The surface we are covering belongs to bacterial ribosome-binding factor A. It runs from a helix across a loop and neighbouring strands to another helix near the end of the chain, mixing exposed hydrophobic side chains with polar and charged ones. Our binder, a 72-residue miniprotein, lays its first and third helices over it.

Here is the target: MHVKRADRVGVLVQREISDLLLTKIKDPRLDLVTITQVRISDNLQSARIYFCAAGGDERKESVLAGFHSAVGYLKRELGCRLELRNVPELKFIYDESFDRAAALNEVFETMHNETN

And here is the starting binder: EDEARREFRRLYEDITLYPYKGIPSLDELERRLRRLRRRVEASGLYGARMYRGLDFLERLLEFLLRREAAAQ

Predicted structure:
């Protein structure tokens, strides 16, 4: 079994950012925001950090603003916790597949959950 | 009411950290979530925000279950 270095780093980045969101970050724009996947580029220079949030797509812009405010802190903590000389650039991407996790056959379930 | 909100938060934390701790098991997390939803429904005290939150936790748990199955 071959575990690519980028995949290993991705798992570690996801773990540490998840911990930081849960234990250290107090920005209300980042409350109940969960990292669903981290994809590190093969050259380890960038990290696509996929996220979802309670409230769904409606919170996307607020969450992105919160990540923009926190990105410097997140990079510092990642560098420290993972002992990285060069921390990848963090790109925060809303996980669209998470909102569509219900199959097309469950469109009616989505309409049942519509709120004000 | 406070009890359900506290359990919601604990469940969210446990689900979020599951990929790294592996505990409680996904089966146990699923049982706790079903129990919480039944309690919330039976109480009649909660509105759309709580139900939206419960739906979110269910989707998170489904995501983890699929991810774990795919890793086999």
């Amino acid at each position: 079994m071959h575990v690519k270095r980028a995949d290993r780093v991705g798992v570690l980045v996801q773990r540490e950012i998840s911990d930081l969101l849960l234990t250290k970050i107090k920005d209300p724009r980042l409350d109940l925001v969960t990292i669903t996947q981290v994809r590190i580029s093969d050259n380890l220079q960038s990290a696509r950090i996929y996220f979802c949030a309670a409230g769904g797509d409606e919170r996307k812009e607020s969450v992105l603003a919160g990540f923009h405010s926190a990105v410097g802190y997140l990079k510092r903590e990642l560098g420290c916790r993972l002992e990285l000389r060069n921390v990848p650039e963090l790109k925060f991407i809303y996980d669209e597949s998470f909102d569509r996790a219900a199959a097309l056959n469950e469109v009616f379930e989505t309409m049942h959950n519509e709120t004000n | 009411e406070d009890e359900a909100r506290r359990e919601f938060r604990r469940l969210y934390e446990d689900i979020t950290l599951y990929p790294y701790k592996g505990i409680p098991s996904l089966d146990e997390l699923e049982r706790r979530l079903r129990r919480l939803r039944r309690r919330v429904e039976a109480s009649g005290l909660y509105g759309a925000r709580m139900y939206r939150g419960l739906d979110f936790l269910e989707r998170l748990l489904e995501f983890l279950l699929r991810r774990e199955a795919a890793a086999q």

All structures here are computed, and each verdict on binding comes from assessing those modelled interfaces rather than from measurement. Swaps are always in the binder, and each variant is compared with the best design so far, the parent sequence.

We begin with Y20F and A48S. Y20, on the first helix, lies against the target's Q14 and R15, while A48, on the third, makes no lasting contact. Versus the parent sequence, this variant is probably a much stronger binder, and we keep both swaps. F20 has the same partners, and S48 stays off the target. Perhaps the hydrocarbon stretches of those partners suit a ring without a hydroxyl, but we cannot divide the credit between the swaps.

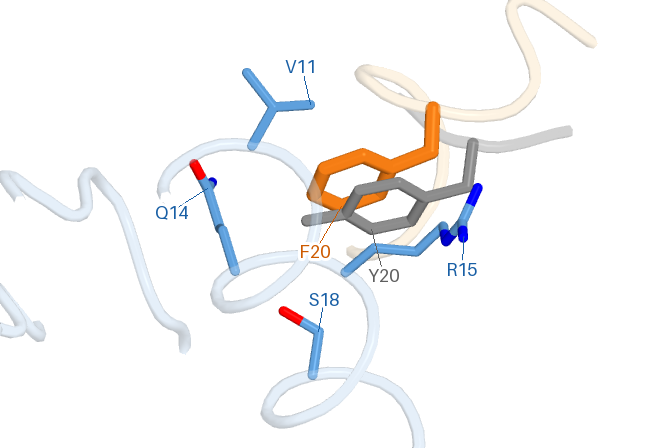
Y20F beside target V11, Q14, R15 and S18, with the old side chain gray, the new one orange and target residues blue. Here and below, any dashes link polar atoms that lie close in one sampled model; the text goes by what most predictions agree on, which may be fewer bonds.

Now take F8I, F56L and R67Q. F8, on the first helix, rests on target L32. On the third, F56 sits among target L32, C52, A53, A54 and F98, and R67 hydrogen-bonds to the backbone of target T36. Following these swaps, the target is expected to be bound far worse than by the parent sequence. No reliable arrangement of the complex emerges, so we have no new contacts to read. Losing aromatic rings from hydrophobic sites is a plausible cause.

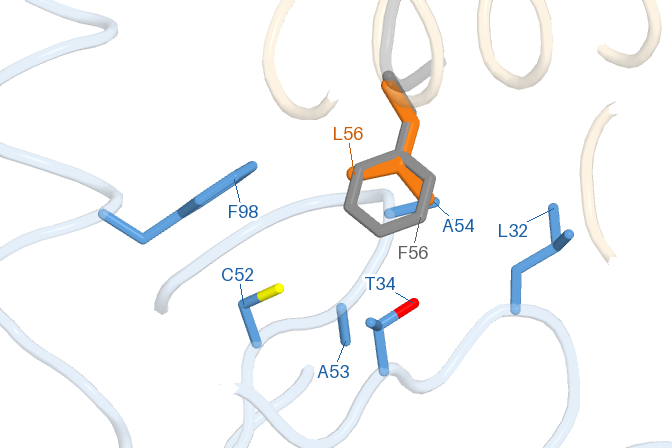
F56L, with the variant laid onto the parent's pose, among target L32, C52, A53, A54 and F98.

L65R changes a third-helix leucine that has no regular partner on the target. Predicted affinity after this swap is improved, so R65 joins the parent sequence. The arginine finds no regular partner either, and the contacts do not explain the gain.

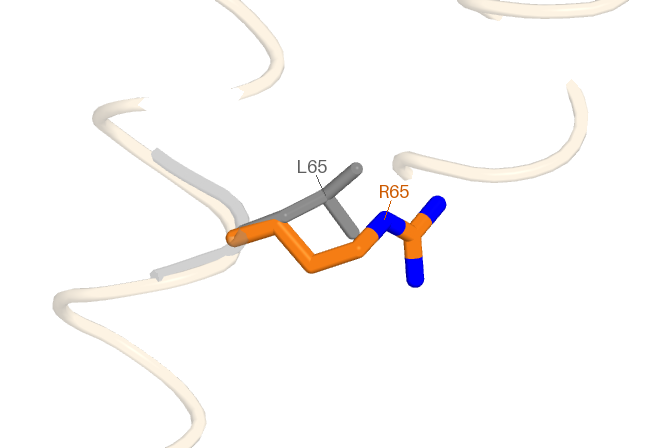
L65R, with no target residue near enough to draw.

Next come F8A and E13D, on the first helix, where F8 touches target L32 and E13 leans on target L22. Versus the parent sequence, this variant is probably much the weaker binder. A8 loses hold of the target, D13 still meets L22, and the binder shifts position. Both side chains are shorter, so they may cover those leucines less well.

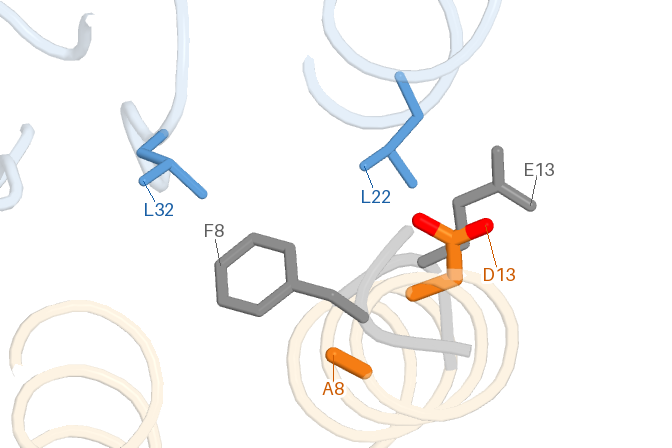
E13D and F8A with target L22 and L32.

Further along that helix we have T16N and F20Q. T16 touches target L22, and F20 lies along target Q14 and R15. With these swaps, we expect the target to be bound far less well. N16 contacts target T34 and hydrogen-bonds to it, Q20 keeps only Q14, and the binder's R59 leaves target A102. The new hydrogen bond apparently cannot repay the lost packing.

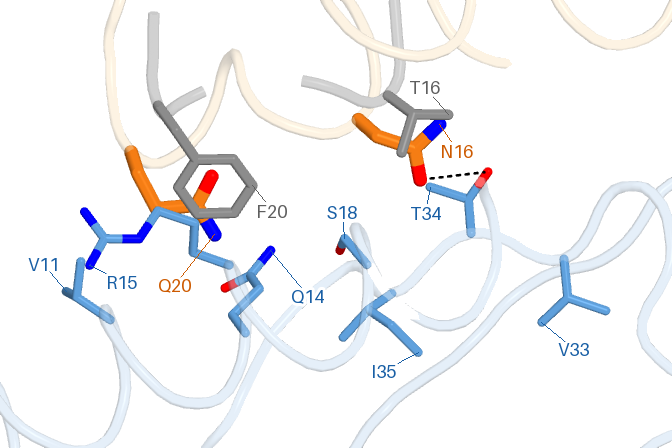
F20Q and T16N with target residues including Q14, R15, S18 and T34.

What about L17S alone? L17 is another first-helix residue resting on target L22. Predicted affinity after the swap is sharply reduced. Serine only grazes L22, and the hydrogen bond to target T34 passes from the binder's Y12 to its T16. A small polar side chain probably leaves exposed a hydrophobic surface that leucine buries.

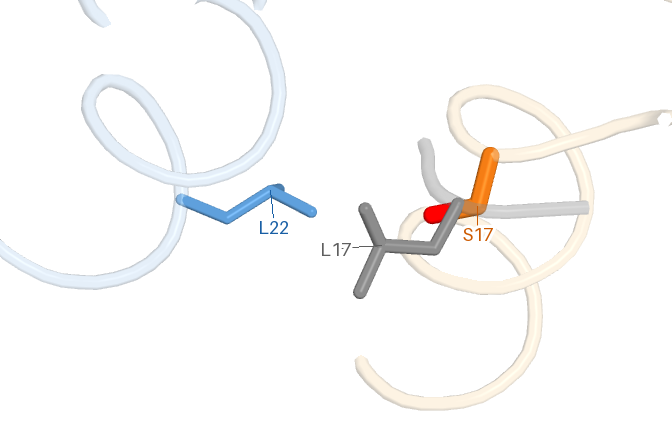
L17S beside target L22.

On the third helix, L60Y replaces a leucine lying against target T34 and F98. Against the parent sequence, this variant probably binds far more weakly. Tyrosine keeps those neighbours, and binder R52 gains a salt bridge to target E58. But the binder loses Y12's hydrogen bond to T34, F56's contact with target L32 and R59's with target A102. The larger ring seems to unsettle the packing around it.

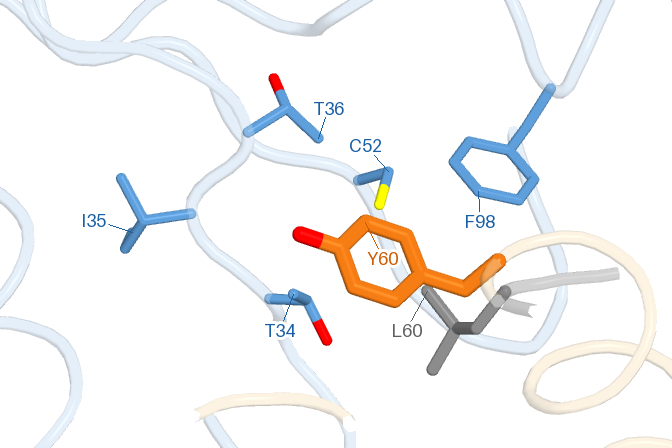
L60Y among target T34, T36, C52 and F98.

Consider R59W with R67Q. R59, also on the third helix, lies across target F98 and A102 and forms a salt bridge with D99, while R67 bonds to the backbone of target T36. Following these swaps, the target is predicted to be bound worse than by the parent sequence. W59 meets target C52 and F98, and Q67 hardly reaches T36. Binder F56 comes off target L32, and binder L60 and F63 come off F98. Lost polar contacts and disturbed packing may both contribute.

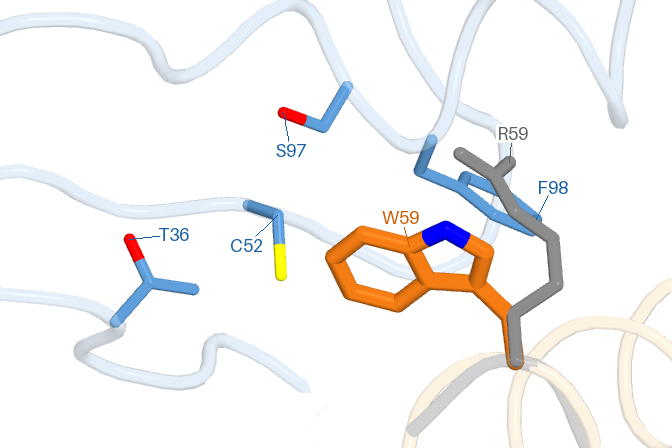
R59W, with the old binder laid onto the new pose, near target T36, C52, S97 and F98.

F56Y adds a hydroxyl to the ring nestled among target L32, C52, A53, A54 and F98. Computed affinity after the swap is about unchanged, and the parent sequence keeps F56. Tyrosine retains all those contacts and adds a hydrogen bond to target T34, which may only just repay the cost of taking the hydroxyl out of water.

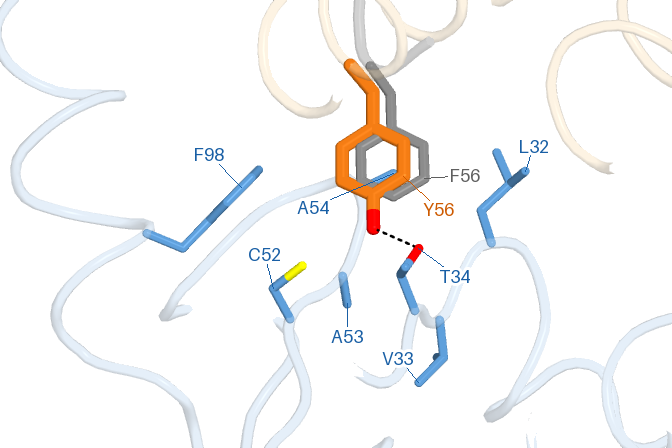
F56Y with target L32, T34, C52, A53, A54 and F98.

Now we combine E13M, F56I and F63Y. E13 touches target L22, F56 occupies the site we just visited, and F63, further along the third helix, covers target T36 and F98. Versus the parent sequence, this variant is probably a far weaker binder. Its placement is too uncertain to assign contacts. Branched isoleucine may be a poor substitute for a flat ring, though the other swaps could share the blame.

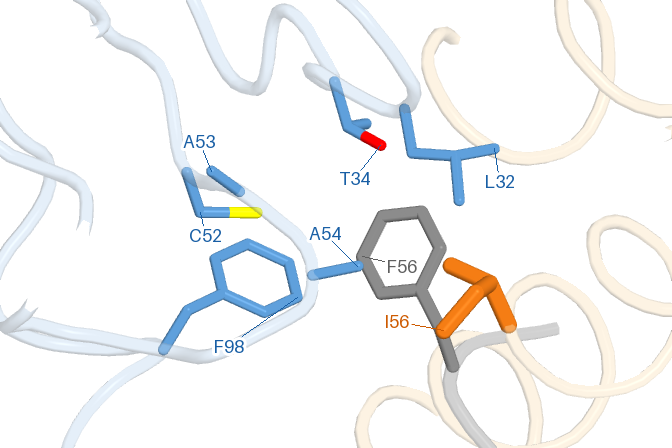
F56I among target L32, C52, A53, A54 and F98.

The next variant carries R9N, Y12W and R59F. On the first helix, R9 forms a salt bridge with target D31, and Y12 contacts target L22 and L32 while hydrogen-bonding to T34 and the backbone of V33. R59 meets target F98, D99 and A102. After these swaps, the target is expected to be held much less tightly. Both salt bridges vanish, F59 keeps only F98, W12 packs without tyrosine's hydrogen bonds, and binder F56 leaves L32. Aromatic bulk, it seems, does not replace well-placed polar contacts.

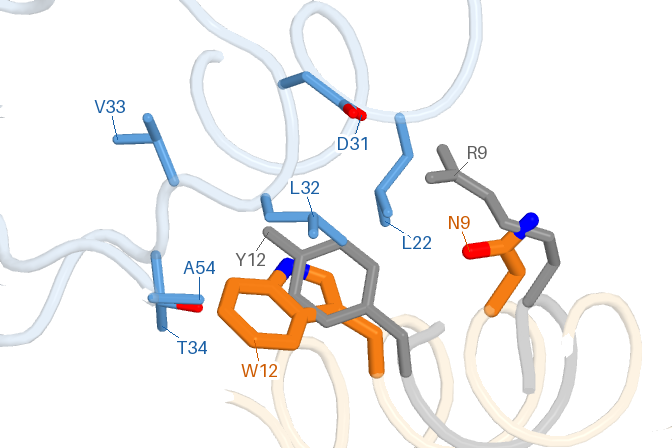
Y12W and R9N with target L22, D31, L32, V33 and T34.

With E13I, F56R and F63W, we return to E13 on target L22, F56 between target L32 and F98, and F63 on target T36 and F98. Predicted affinity after these swaps is greatly reduced. The binder has no dependable placement, so we can only speculate, but burying a charge in the hydrophobic site of F56 would be costly.

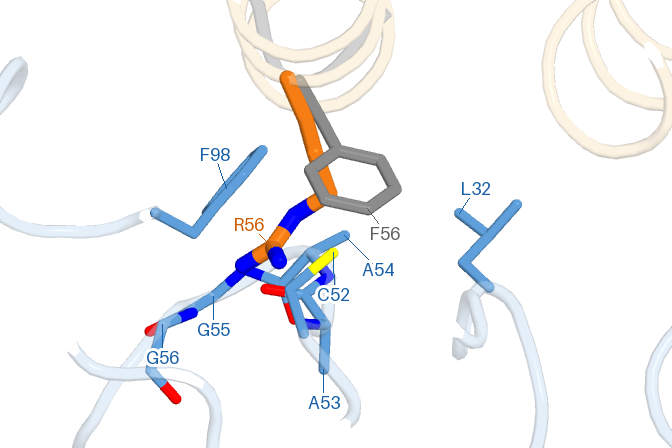
F56R, with the variant laid onto the parent's pose, near target L32, C52, A54 and F98.

T16H and F63I alter one residue on each binding helix: T16 touches target L22, and F63 touches target T36 and F98. Compared with the parent sequence, this variant probably binds much more weakly. I63 keeps those partners. H16 presses against target S18, L21 and L22, and hydrogen-bonds to T34 and the backbones of S18 and V33. The binder moves: its L17 reaches S18, its R67 trades T36 for a salt bridge with target D95, and its R59 loses target D99. Histidine may win its contacts by pushing the binder out of a better fit.

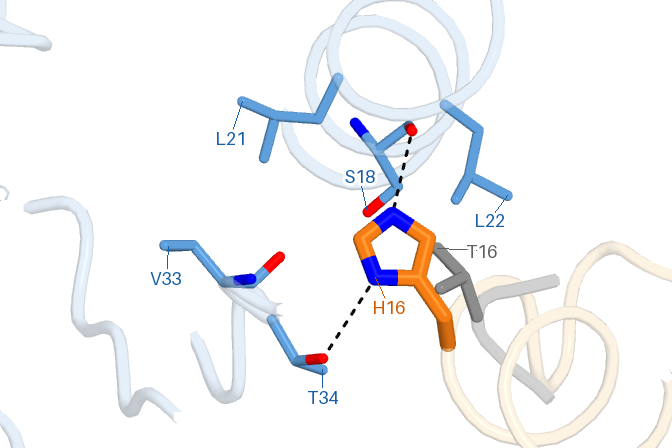
T16H among target S18, L21, L22, V33 and T34.

Now try E13R, K21T and F63W. E13 rests on target L22, K21 on the first helix has no consistent contact, and F63 covers target T36 and F98. Following these swaps, the target is predicted to be bound better than by the parent sequence, and we carry all three forward. R13 and W63 keep the same partners, T21 stays clear, and binder R67 loses its bond to T36. Tryptophan may cover its patch more fully, though nothing isolates its effect. Its acceptance here suggests that F56R or E13I caused the trouble in the earlier tryptophan-63 variant.

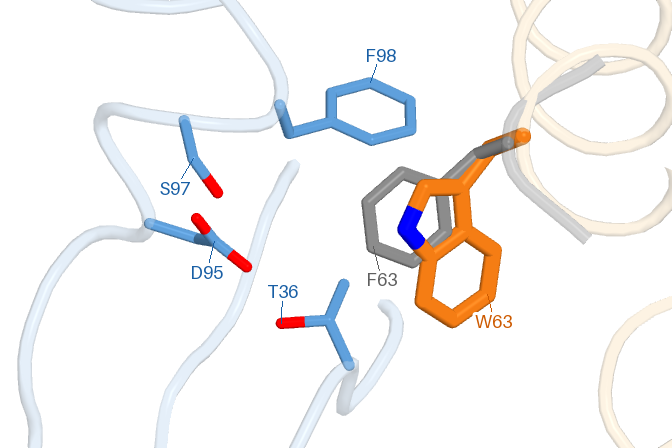
F63W beside target T36, D95, S97 and F98.

R9L replaces the arginine that pairs with target D31. Modelled affinity after this swap is reduced. Leucine makes no lasting contact, and although binder R66 now touches target N105, that probably does not make up for the salt bridge.

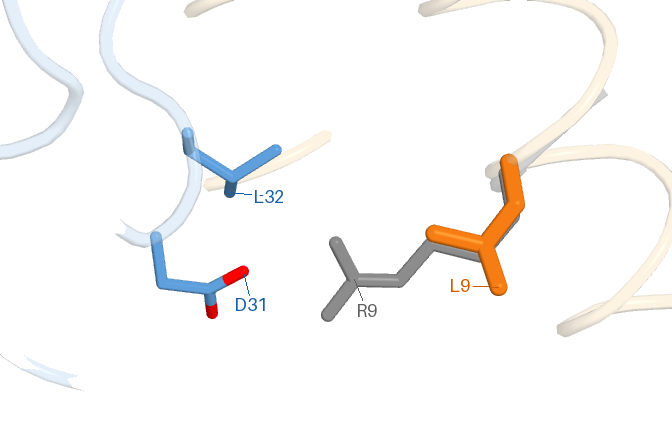
R9L near target D31 and L32.

Then we have E3A, T16N and W63F. E3, early in the first helix, has no steady partner, T16 touches target L22, and W63 covers target T36 and F98. Versus the parent sequence, this variant is probably far weaker. A3 stays off the target and F63 keeps tryptophan's partners. N16 touches L22 and target T34, hydrogen-bonding to the latter, while binder Y12 loses its own bond there. Competition for T34 and the smaller ring may both matter.

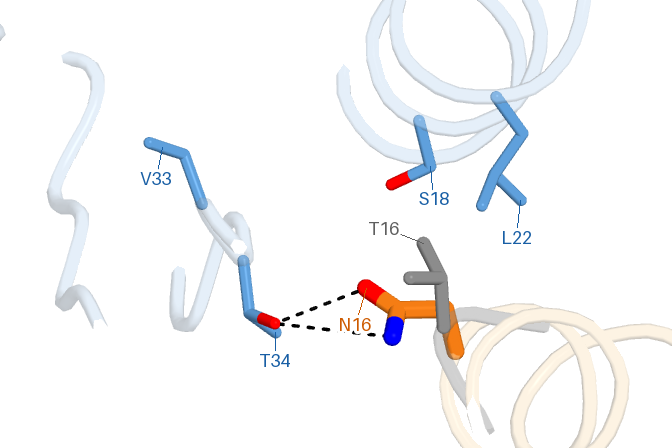
T16N with target S18, L22, V33 and T34.

Our best design therefore carries E13R, Y20F, K21T, A48S, F63W and L65R. It has a confidently modelled interface and is predicted to bind far better than the start.

Here is its sequence: EDEARREFRRLYRDITLYPFTGIPSLDELERRLRRLRRRVEASGLYGSRMYRGLDFLERLLEWLRRREAAAQ

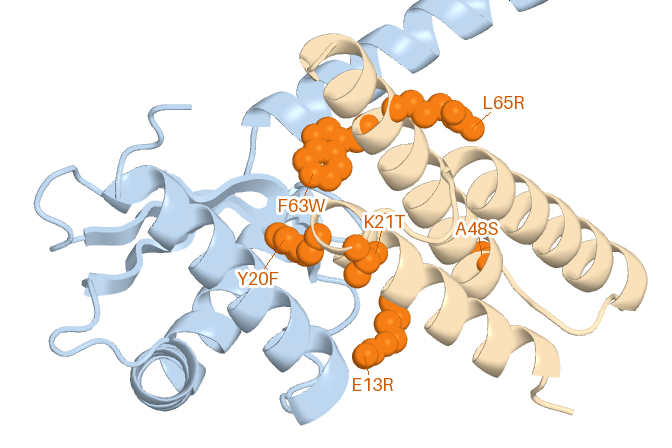
The whole final complex, with the target pale blue, the binder pale orange and side chains that differ from the start as orange spheres.

So what does this target want? On the binder's first helix, the predictions favor hydrophobic cover for target L22 and L32, most clearly from L17 and probably from F8. They favor R9 opposite target D31 and, on the evidence of combined swaps, F20 along target Q14 and R15, a small T16, and a Y12 that both packs and hydrogen-bonds. On the third helix, they favor phenylalanine or tyrosine at 56 and leucine at 60, all beside target F98, and more tentatively tryptophan at 63 and an R59 that reaches target D99.

They argue against a small polar residue at binder position 17 or tyrosine at 60 and, less certainly, against losing the ring at 56 or putting asparagine or histidine at 16. Above all, they favor preserving the hydrophobic packing and existing salt bridges over adding another hydrogen bond to target T34.